Designing a minibinder against G patch domain-containing protein 11

The target was isoform 2 of G patch domain-containing protein 11 from a jawed vertebrate, possibly just one domain of it. The binding site lay near the C-terminal end of the sequence, in an acidic stretch of loops and short helices.

Target sequence: MSRKSGIGHEASLKRKAEEKLESYRKKIHMKNQAEEKAAEQFRMRLKNKQDEMKLEGDLRRSQRACQQLDVQKNIQVPREAWYWLRLEEETEEDEEEKEQDEDEYKSEDLSVLEKLQILTSYLREEHLYCIWCGTAYEDKEDLSSNCPGPTSADHD

Starting binder sequence: SHHEGMSPEERMERRKRLMQRLFMARLQLAHVEMKYAMLMMMYRMQGHMSEEEMEMLMKLMRRMEHLRGQIESVLRKLQ

This is the structural model for those sequences.
């Protein structure tokens, strides 16, 4: 009994092979697309971390300058407690309750950015000082003419 | 005016602040000039510049002009 190899059987095999190739191409495309998305997410996380660290550093520098300039003017109490840098040292990092107390409502209604903006305005108005220029100016005309502006981006 | 009422300590502190401004402005200018030189070197090697690179170049040029103005202003105050 001879088996009849028809055009229909060959065409069916050809379609199956083409479907497999298309599936492989789709799979490779999806993998490449997923790798691109993962790389983008990583770059965004890194940038966000860098931006956060920069912002926190700017705030710390502003708080340090604020305390120094206030004391020079015989201002012995900050306008708000957070205007001056905390004296707690990072060298004693084994205080577990301290870090767990950080959970307990830092209740700052203000973000790091909002604090920096408030403190920047205070330093400029009360001390004619800009942390990004690294100096105090002699009067408001000197500040407005010679400081590029009240933000980090103004100093790029 | 109030410059006659300035104590020797106040004059010295003012001069110290002005010298700090001068030093910082010169450092920032050198930094910006280096960025400008690097961007110009890339342009000379490639023969063209993207829109983003052109905007950066213009920003650096404005920044240099501003810093040079700051230096001049401080030098006048130190006279």
């Amino acid at each position: 009994m001879s088996r009849k190899s028809g055009i229909g059987h060959e065409a069916s095999l050809k379609r199956k092979a083409e479907e497999k190739l298309e599936s492989y191409r789709k799979k490779i495309h999806m993998k490449n697309q997923a790798e691109e998305k993962a790389a983008e997410q990583f770059r965004m996380r890194l940038k966000n971390k860098q931006d956060e660290m920069k912002l926190e550093g700017d705030l710390r520098r502003s708080q340090r300058a604020c305390q120094q300039l206030d004391v020079q003017k015989n201002i012995q109490v900050p306008r708000e407690a957070w205007y001056w840098l905390r004296l707690e040292e990072e060298t004693e990092e084994d205080e577990e309750e301290k870090e767990q107390d950080e959970d307990e409502y830092k209740s700052e209604d203000l973000s790091v950015l909002e604090k920096l903006q408030i403190l920047t305005s205070y330093l400029r108005e009360e001390h004619l000082y800009c942390i990004w220029c690294g100096t105090a100016y002699e009067d408001k005309e000197d500040l407005s003419s010679n400081c590029p502006g009240p933000t980090s981006a103004d100093h790029d | 005016s109030h410059h006659e009422g300035m104590s020797p300590e106040e004059r010295m502190e003012r001069r110290k602040r002005l010298m700090q401004r001068l030093f910082m402005a010169r450092l920032q200018l050198a930094h910006v000039e280096m960025k400008y030189a690097m961007l110009m070197m890339m342009y000379r090697m490639q023969g063209h510049m993207s829109e983003e690179e052109m905007e950066m170049l213009m920003k650096l040029m404005r920044r240099m002009e501003h810093l040079r103005g700051q230096i001049e202003s401080v030098l006048r105050k130190l006279q």

The binder had two helices and 79 residues, so every residue numbered above 130 here belongs to the target. On helix 1, Arg14 formed a salt bridge with Glu138, while Arg21 paired with Asp142 and lay against Thr135 and Tyr137. On helix 2, Lys59 paired with Asp156, His66 and Gln70 hydrogen-bonded to the backbone of Asn146, and Lys77 bridged to Glu138 and Asp142. All structures and binding outcomes described here were computed, and none was measured.

1. The Gln28Val mutant was predicted to bind about as well as the starting design and was not kept. Neither side chain made a lasting target contact from this helix 1 position. Elsewhere, Arg63 and His66 gained hydrogen bonds to the backbones of Asp156 and Ser145, respectively, without evident benefit.

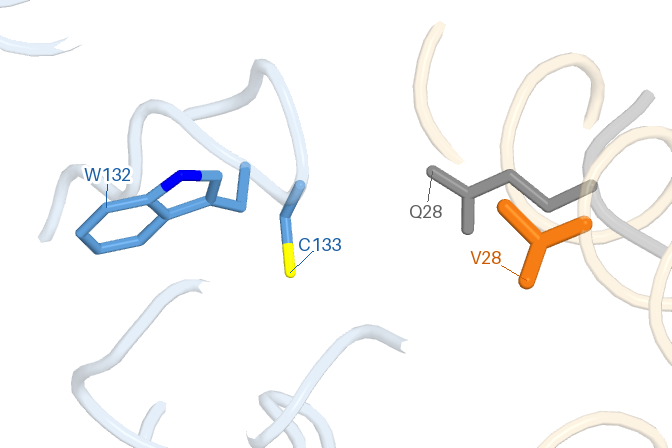
Gln28Val is shown with the old side chain in gray, the new one in orange, and target residues Trp132 and Cys133 in blue. Here and below, any dashes link polar atoms that lie close in one sampled model; a bond that most other predictions lack is treated as absent in the text.

2. Leu18Ile, Lys59Arg and Gln70Phe together made predicted binding far worse. Leu18 had grazed Glu138, Lys59 had paired with Asp156, and Gln70 had bonded to the Asn146 backbone. The mutant could not be placed reliably on the target. Phenylalanine cannot reproduce glutamine's hydrogen bond, but any of the three mutations might have been responsible.

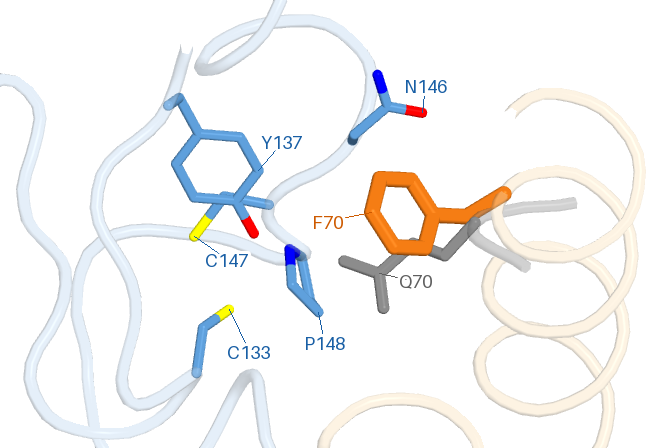
Gln70Phe is shown near target residues Tyr137, Asn146 and Pro148.

3. With Arg63Phe on helix 2, the design was predicted to bind worse. Arginine had only brushed Pro148, His155 and Asp156, yet its replacement left the binding arrangement uncertain. A flexible, positive side chain may suit the target's acidic end better than an aromatic ring.

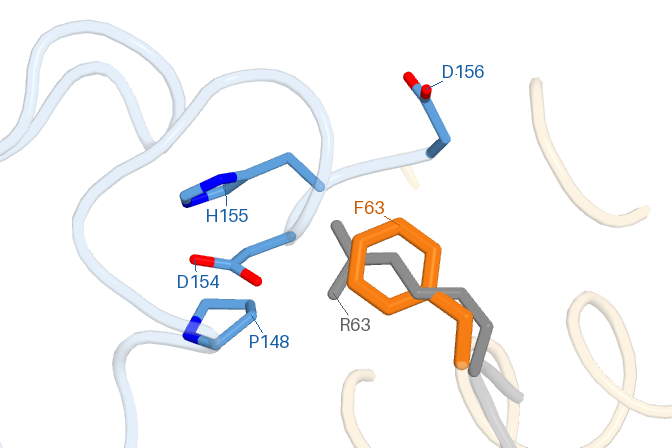
Arg63Phe is shown with target residues Pro148, His155 and Asp156.

4. Arg21His, on helix 1, was predicted to bind far worse. No dependable arrangement of the complex emerged. Histidine is shorter than arginine and mostly neutral, so it probably could not maintain the salt bridge to Asp142 while resting against Thr135 and Tyr137.

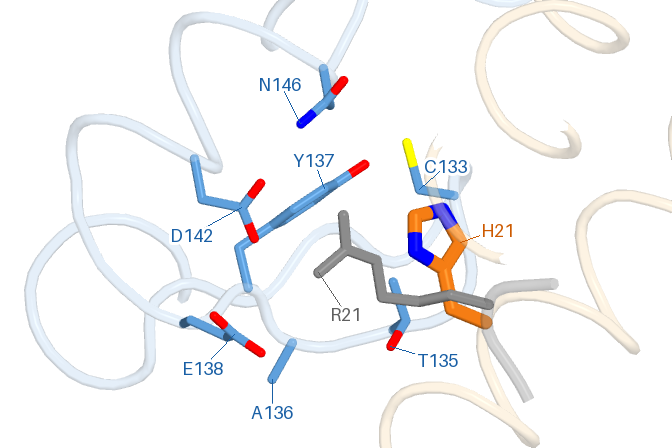
Arg21His is shown among target residues including Thr135, Tyr137 and Asp142.

5. The Gln20His mutant was predicted to bind far better and became the best design so far. Glutamine had made no stable contact from helix 1, whereas histidine hydrogen-bonded to the Gly134 backbone and rested against Thr135. Its flat, polar ring plausibly suited this loop by doing both jobs at once. His66 also gained a bond to the Ser145 backbone. The improvement came despite the loss of Arg14's packing against Glu138, Gln70's backbone bond and Lys77's bridge to Asp142.

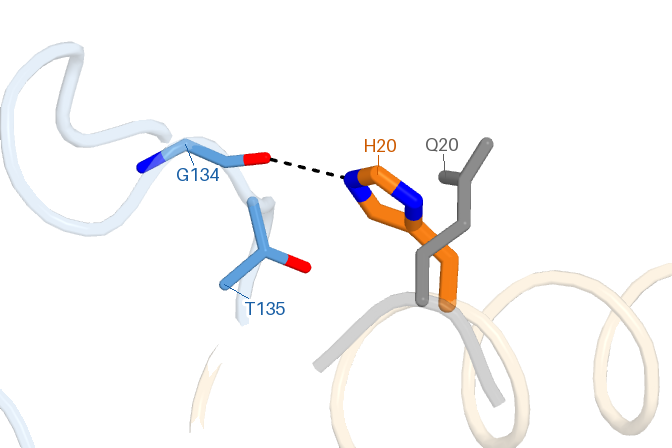
Gln20His is shown beside target residues Gly134 and Thr135.

6. Gln70Met, made in the design now carrying His20, was predicted to bind far worse. Both side chains lay against Asn146, and His66 even gained a bond to that residue's backbone, so the contacts did not explain the drop. A polar neighbor may suit Asn146 better than hydrophobic methionine does.

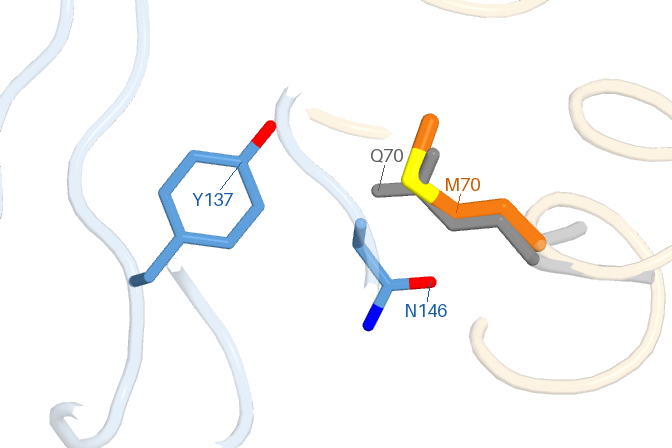
Gln70Met is shown with target residues Tyr137 and Asn146.

7. Gln70Ser left predicted binding essentially unchanged, and glutamine stayed. Serine kept the contact with Asn146 and added a hydrogen bond to it, while His20 lost its packing against Thr135. A small polar side chain was apparently sufficient at this helix 2 position.

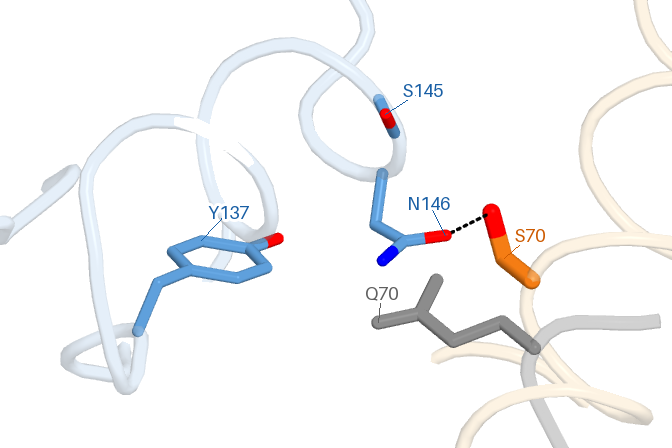
Gln70Ser is shown with target residues Tyr137, Ser145 and Asn146.

8. A mutant combining Phe23Tyr and Val32Ala on helix 1 with Met64Ile on helix 2 was predicted to bind worse. None of these positions consistently touched the target before or after, and His66 gained a bond to the Asn146 backbone. The contacts offered no explanation, though the helices themselves may have been affected.

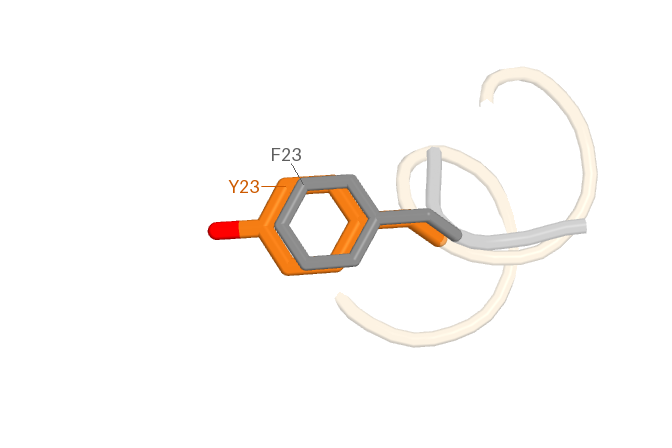
Phe23Tyr is shown, with no target residue close enough to be drawn.

9. Predicted binding was far worse with Lys77Arg, near the end of helix 2. Lysine had paired with Glu138, while arginine bridged to both Glu138 and Asp142, and Ser73 gained a bond to Asn146. However, His20 lost both of its loop contacts, and Arg63 came away from Pro148. The local gain seems to have cost more valuable interactions elsewhere.

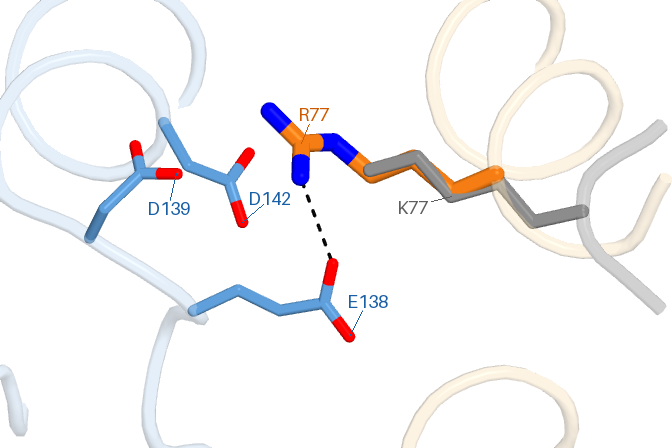
Lys77Arg is shown with target residues Glu138, Asp139 and Asp142.

10. Lys35Asn, on helix 1, was predicted to bind far worse. Lysine had lightly touched Asp156, and the shorter, neutral asparagine had no regular partner. Lys77 regained its bridge to Asp142, but the packing of His20 against Thr135 and Arg63 against Pro148 disappeared. Lysine's charge may have mattered more than its faint contact suggested.

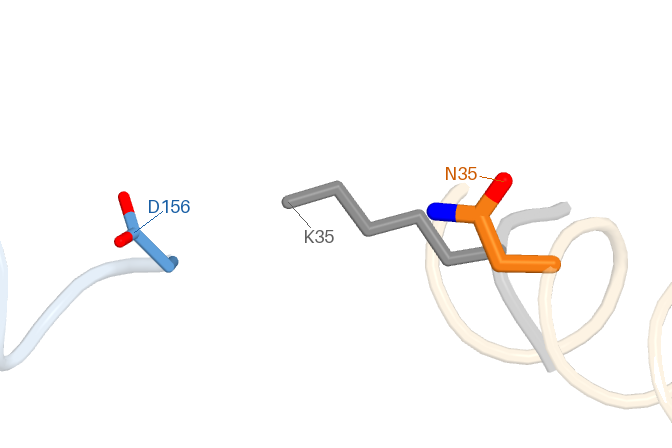
Lys35Asn is shown near target residue Asp156.

11. Together, Arg17Val, Arg63Val and Lys77Arg gave a mutant predicted to bind worse. Val17 grazed Thr135 and Ala136 where arginine had made no lasting contact, Val63 lost Pro148, and Arg77 paired with Glu138, Asp139 and Asp142. The binder shifted on the target, and His20 again let go of its loop. This resembled Lys77Arg alone, although the valines may also have contributed.

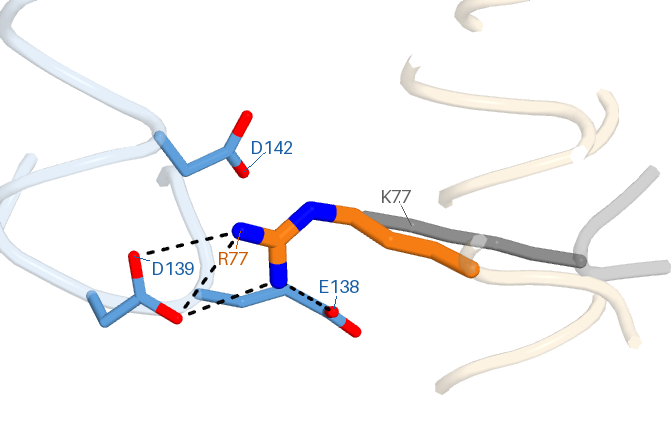
Lys77Arg is shown beside target residues Glu138, Asp139 and Asp142.

12. The Arg17Glu mutant was predicted to bind worse. Neither residue held a target contact from helix 1, so direct interactions gave no reason. Exchanging a positive charge for a negative one may have weakened longer-range attraction to the acidic site.

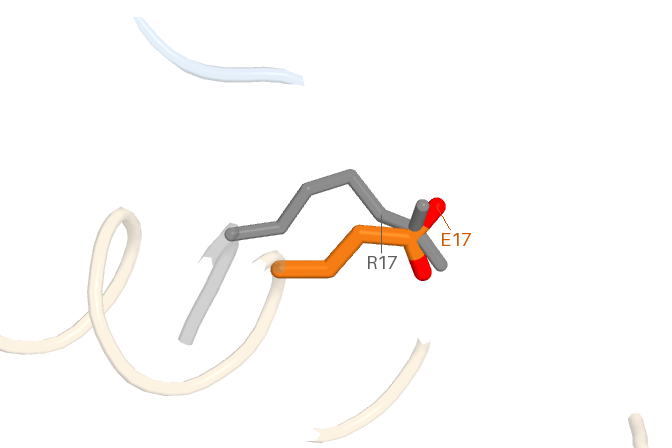
Arg17Glu is shown, with no target residue near enough to appear.

13. With His3Glu, Met56His and Gln70Glu, the design was predicted to bind better, and all three mutations were carried forward. Position 3, in the N-terminal loop, and position 56, on helix 2, had no stable target contact in either form. Glu70 lay against Asn146 as glutamine had. The contacts did not account for the gain, and no single mutation could be credited.

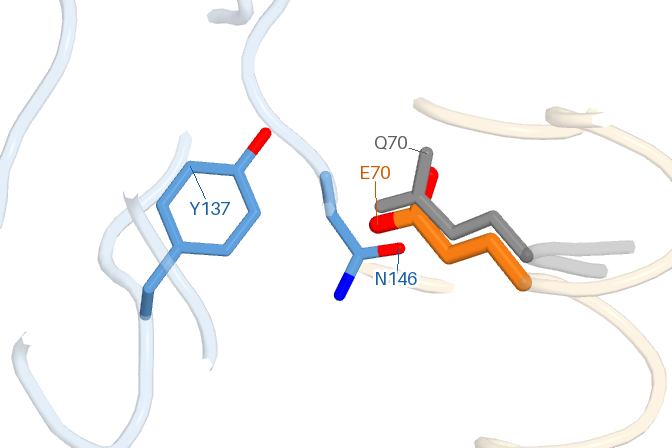
Gln70Glu is shown with target residues Tyr137 and Asn146.

14. His2Lys was predicted to bind about as well as the best design so far and was not adopted. In the binder's N-terminal loop, histidine had rested against Glu138 and hydrogen-bonded to Asp139. Lysine replaced these contacts with a salt bridge to Asp139, apparently an even trade.

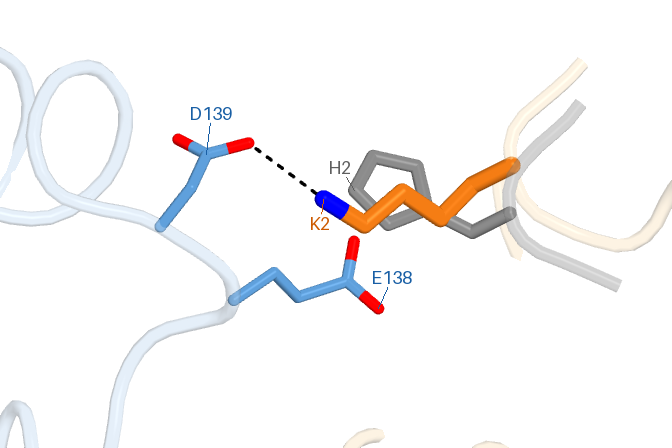
His2Lys is shown with target residues Glu138 and Asp139.

15. Arg21Lys made predicted binding far worse. Arginine had lain against Thr135 and Tyr137 while pairing with Asp142, and the lysine mutant had no reliable placement. Positive charge alone therefore seemed insufficient, perhaps because lysine lacks arginine's reach and broad, flat guanidinium group.

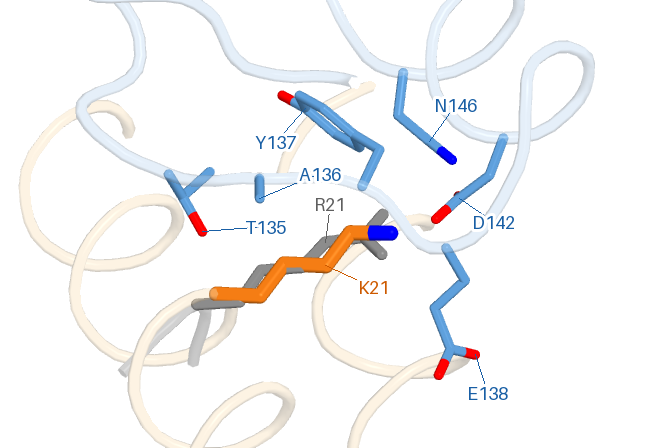
Arg21Lys is overlaid on the earlier design's pose, near target residues Thr135, Tyr137 and Asp142.

16. The Arg63Met mutant was predicted to bind far worse. By this stage arginine lay against Pro148 and hydrogen-bonded to the His155 backbone, whereas methionine merely brushed Asp156. On helix 1, Met24 lost its contact with Gly134, and Gln28 its bond to the Cys133 backbone. Like phenylalanine and valine, methionine has no charge or side-chain hydrogen-bond donor, which may explain its poor fit here.

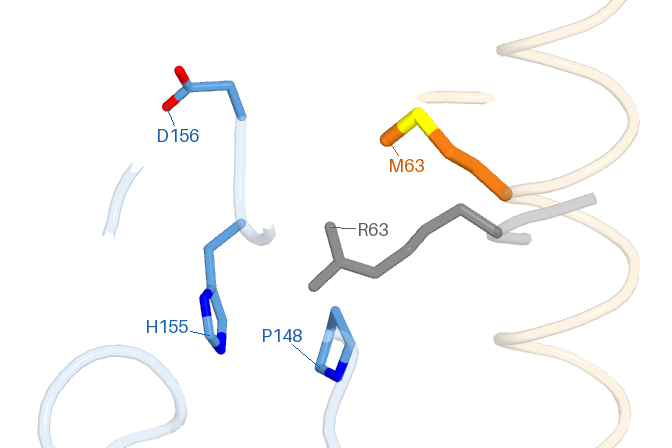
Arg63Met is shown with target residues Pro148, His155 and Asp156.

17. Combining Leu18Tyr, Arg21Thr and Glu70Tyr led to worse predicted binding. Tyr18 turned a glancing contact with Glu138 into a hydrogen bond, Tyr70 touched Tyr137 as well as Asn146, and Lys35 paired with Asp156. Thr21 bonded to Thr135 but gave up arginine's packing and bridge to Asp142, and Arg14 lost its bridge to Glu138. The new contacts may have only partly offset these losses.

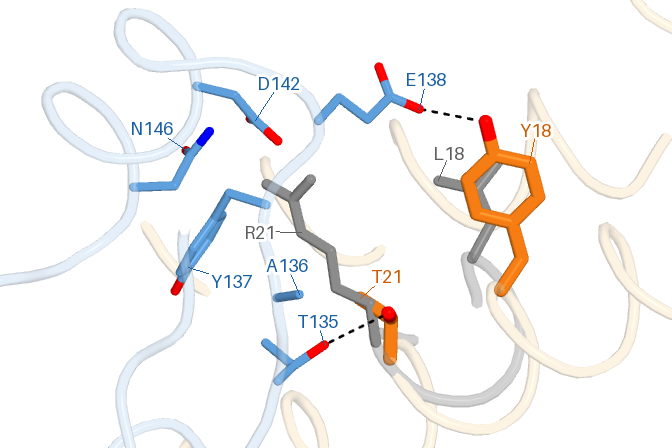
Arg21Thr and Leu18Tyr are shown among target residues including Thr135, Tyr137, Glu138 and Asp142.

18. Gln28His was predicted to bind better and was kept. Histidine preserved glutamine's hydrogen bond to the Cys133 backbone and added packing against that residue. As at position 20, a polar ring probably helped by providing contact surface along with a bond. Valine, which made no difference in the starting design, could not have supplied that bond.

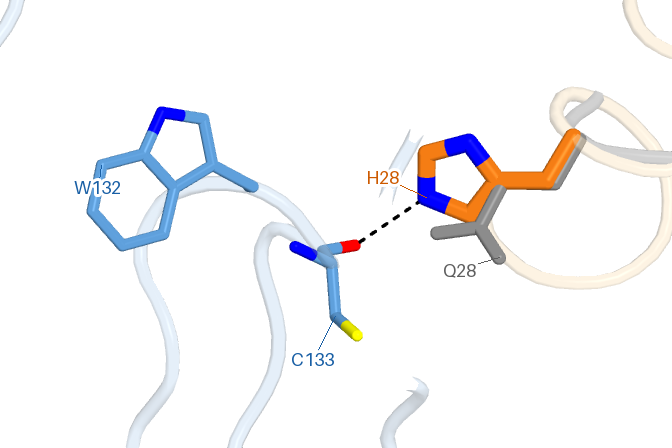
Gln28His is shown beside target residues Trp132 and Cys133.

19. With Arg21Gln, the design was predicted to bind far worse. Arginine had lain against Tyr137 and paired with Asp142, and the mutant's position on the target was uncertain. Glutamine can form hydrogen bonds, but it is shorter and uncharged, so loss of the salt bridge was a likely cause.

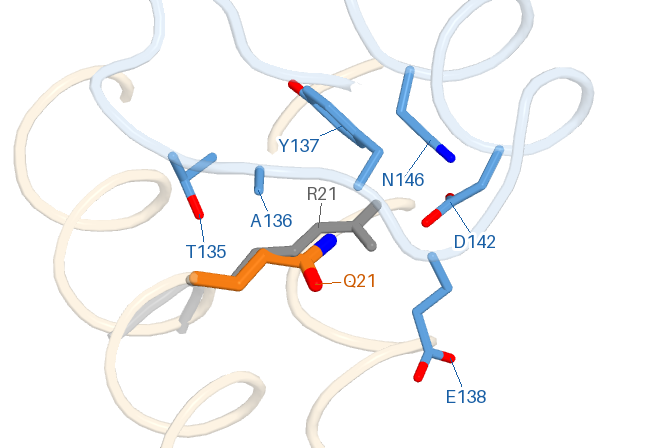
Arg21Gln is overlaid on the earlier design's pose, near target residues Thr135, Tyr137 and Asp142.

The best design overall was mutant 18, carrying His3Glu, Gln20His, Gln28His, Met56His and Gln70Glu. It was predicted to bind far better than the starting design, with a confidently modelled interface.

Final binder sequence: SHEEGMSPEERMERRKRLMHRLFMARLHLAHVEMKYAMLMMMYRMQGHMSEEEMEHLMKLMRRMEHLRGEIESVLRKLQ

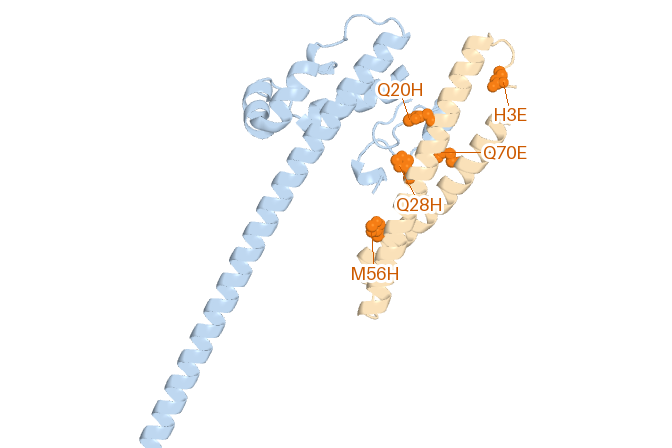
The whole final complex is shown with the target in pale blue, the binder in pale orange, and side chains that differ from the start as orange spheres.

Against this target, the predictions favored a helix 1 that followed the loop from Cys133 to Thr135. Histidines at positions 20 and 28 each combined a backbone hydrogen bond with packing, and Met24 lay between them against Gly134. Position 21 called for arginine, spanning Tyr137 and Asp142, and histidine, lysine and glutamine were all poor substitutes.

On helix 2, the predictions favored arginine at position 63, against Pro148 and the His155 backbone, and a polar residue at position 70 beside Asn146. Glutamine and serine were comparable there, and glutamate was part of a favorable combination. Salt bridges from Arg14 and Lys77 to Glu138, and a bond from Lys59 to the Ala153 backbone, completed the interface.

The predictions disfavored hydrophobic replacements at positions 63 and 70, loss of positive charge at positions 17 and 35, and arginine at position 77, whose extra salt bridges came with the loss of His20's hold on the target loop.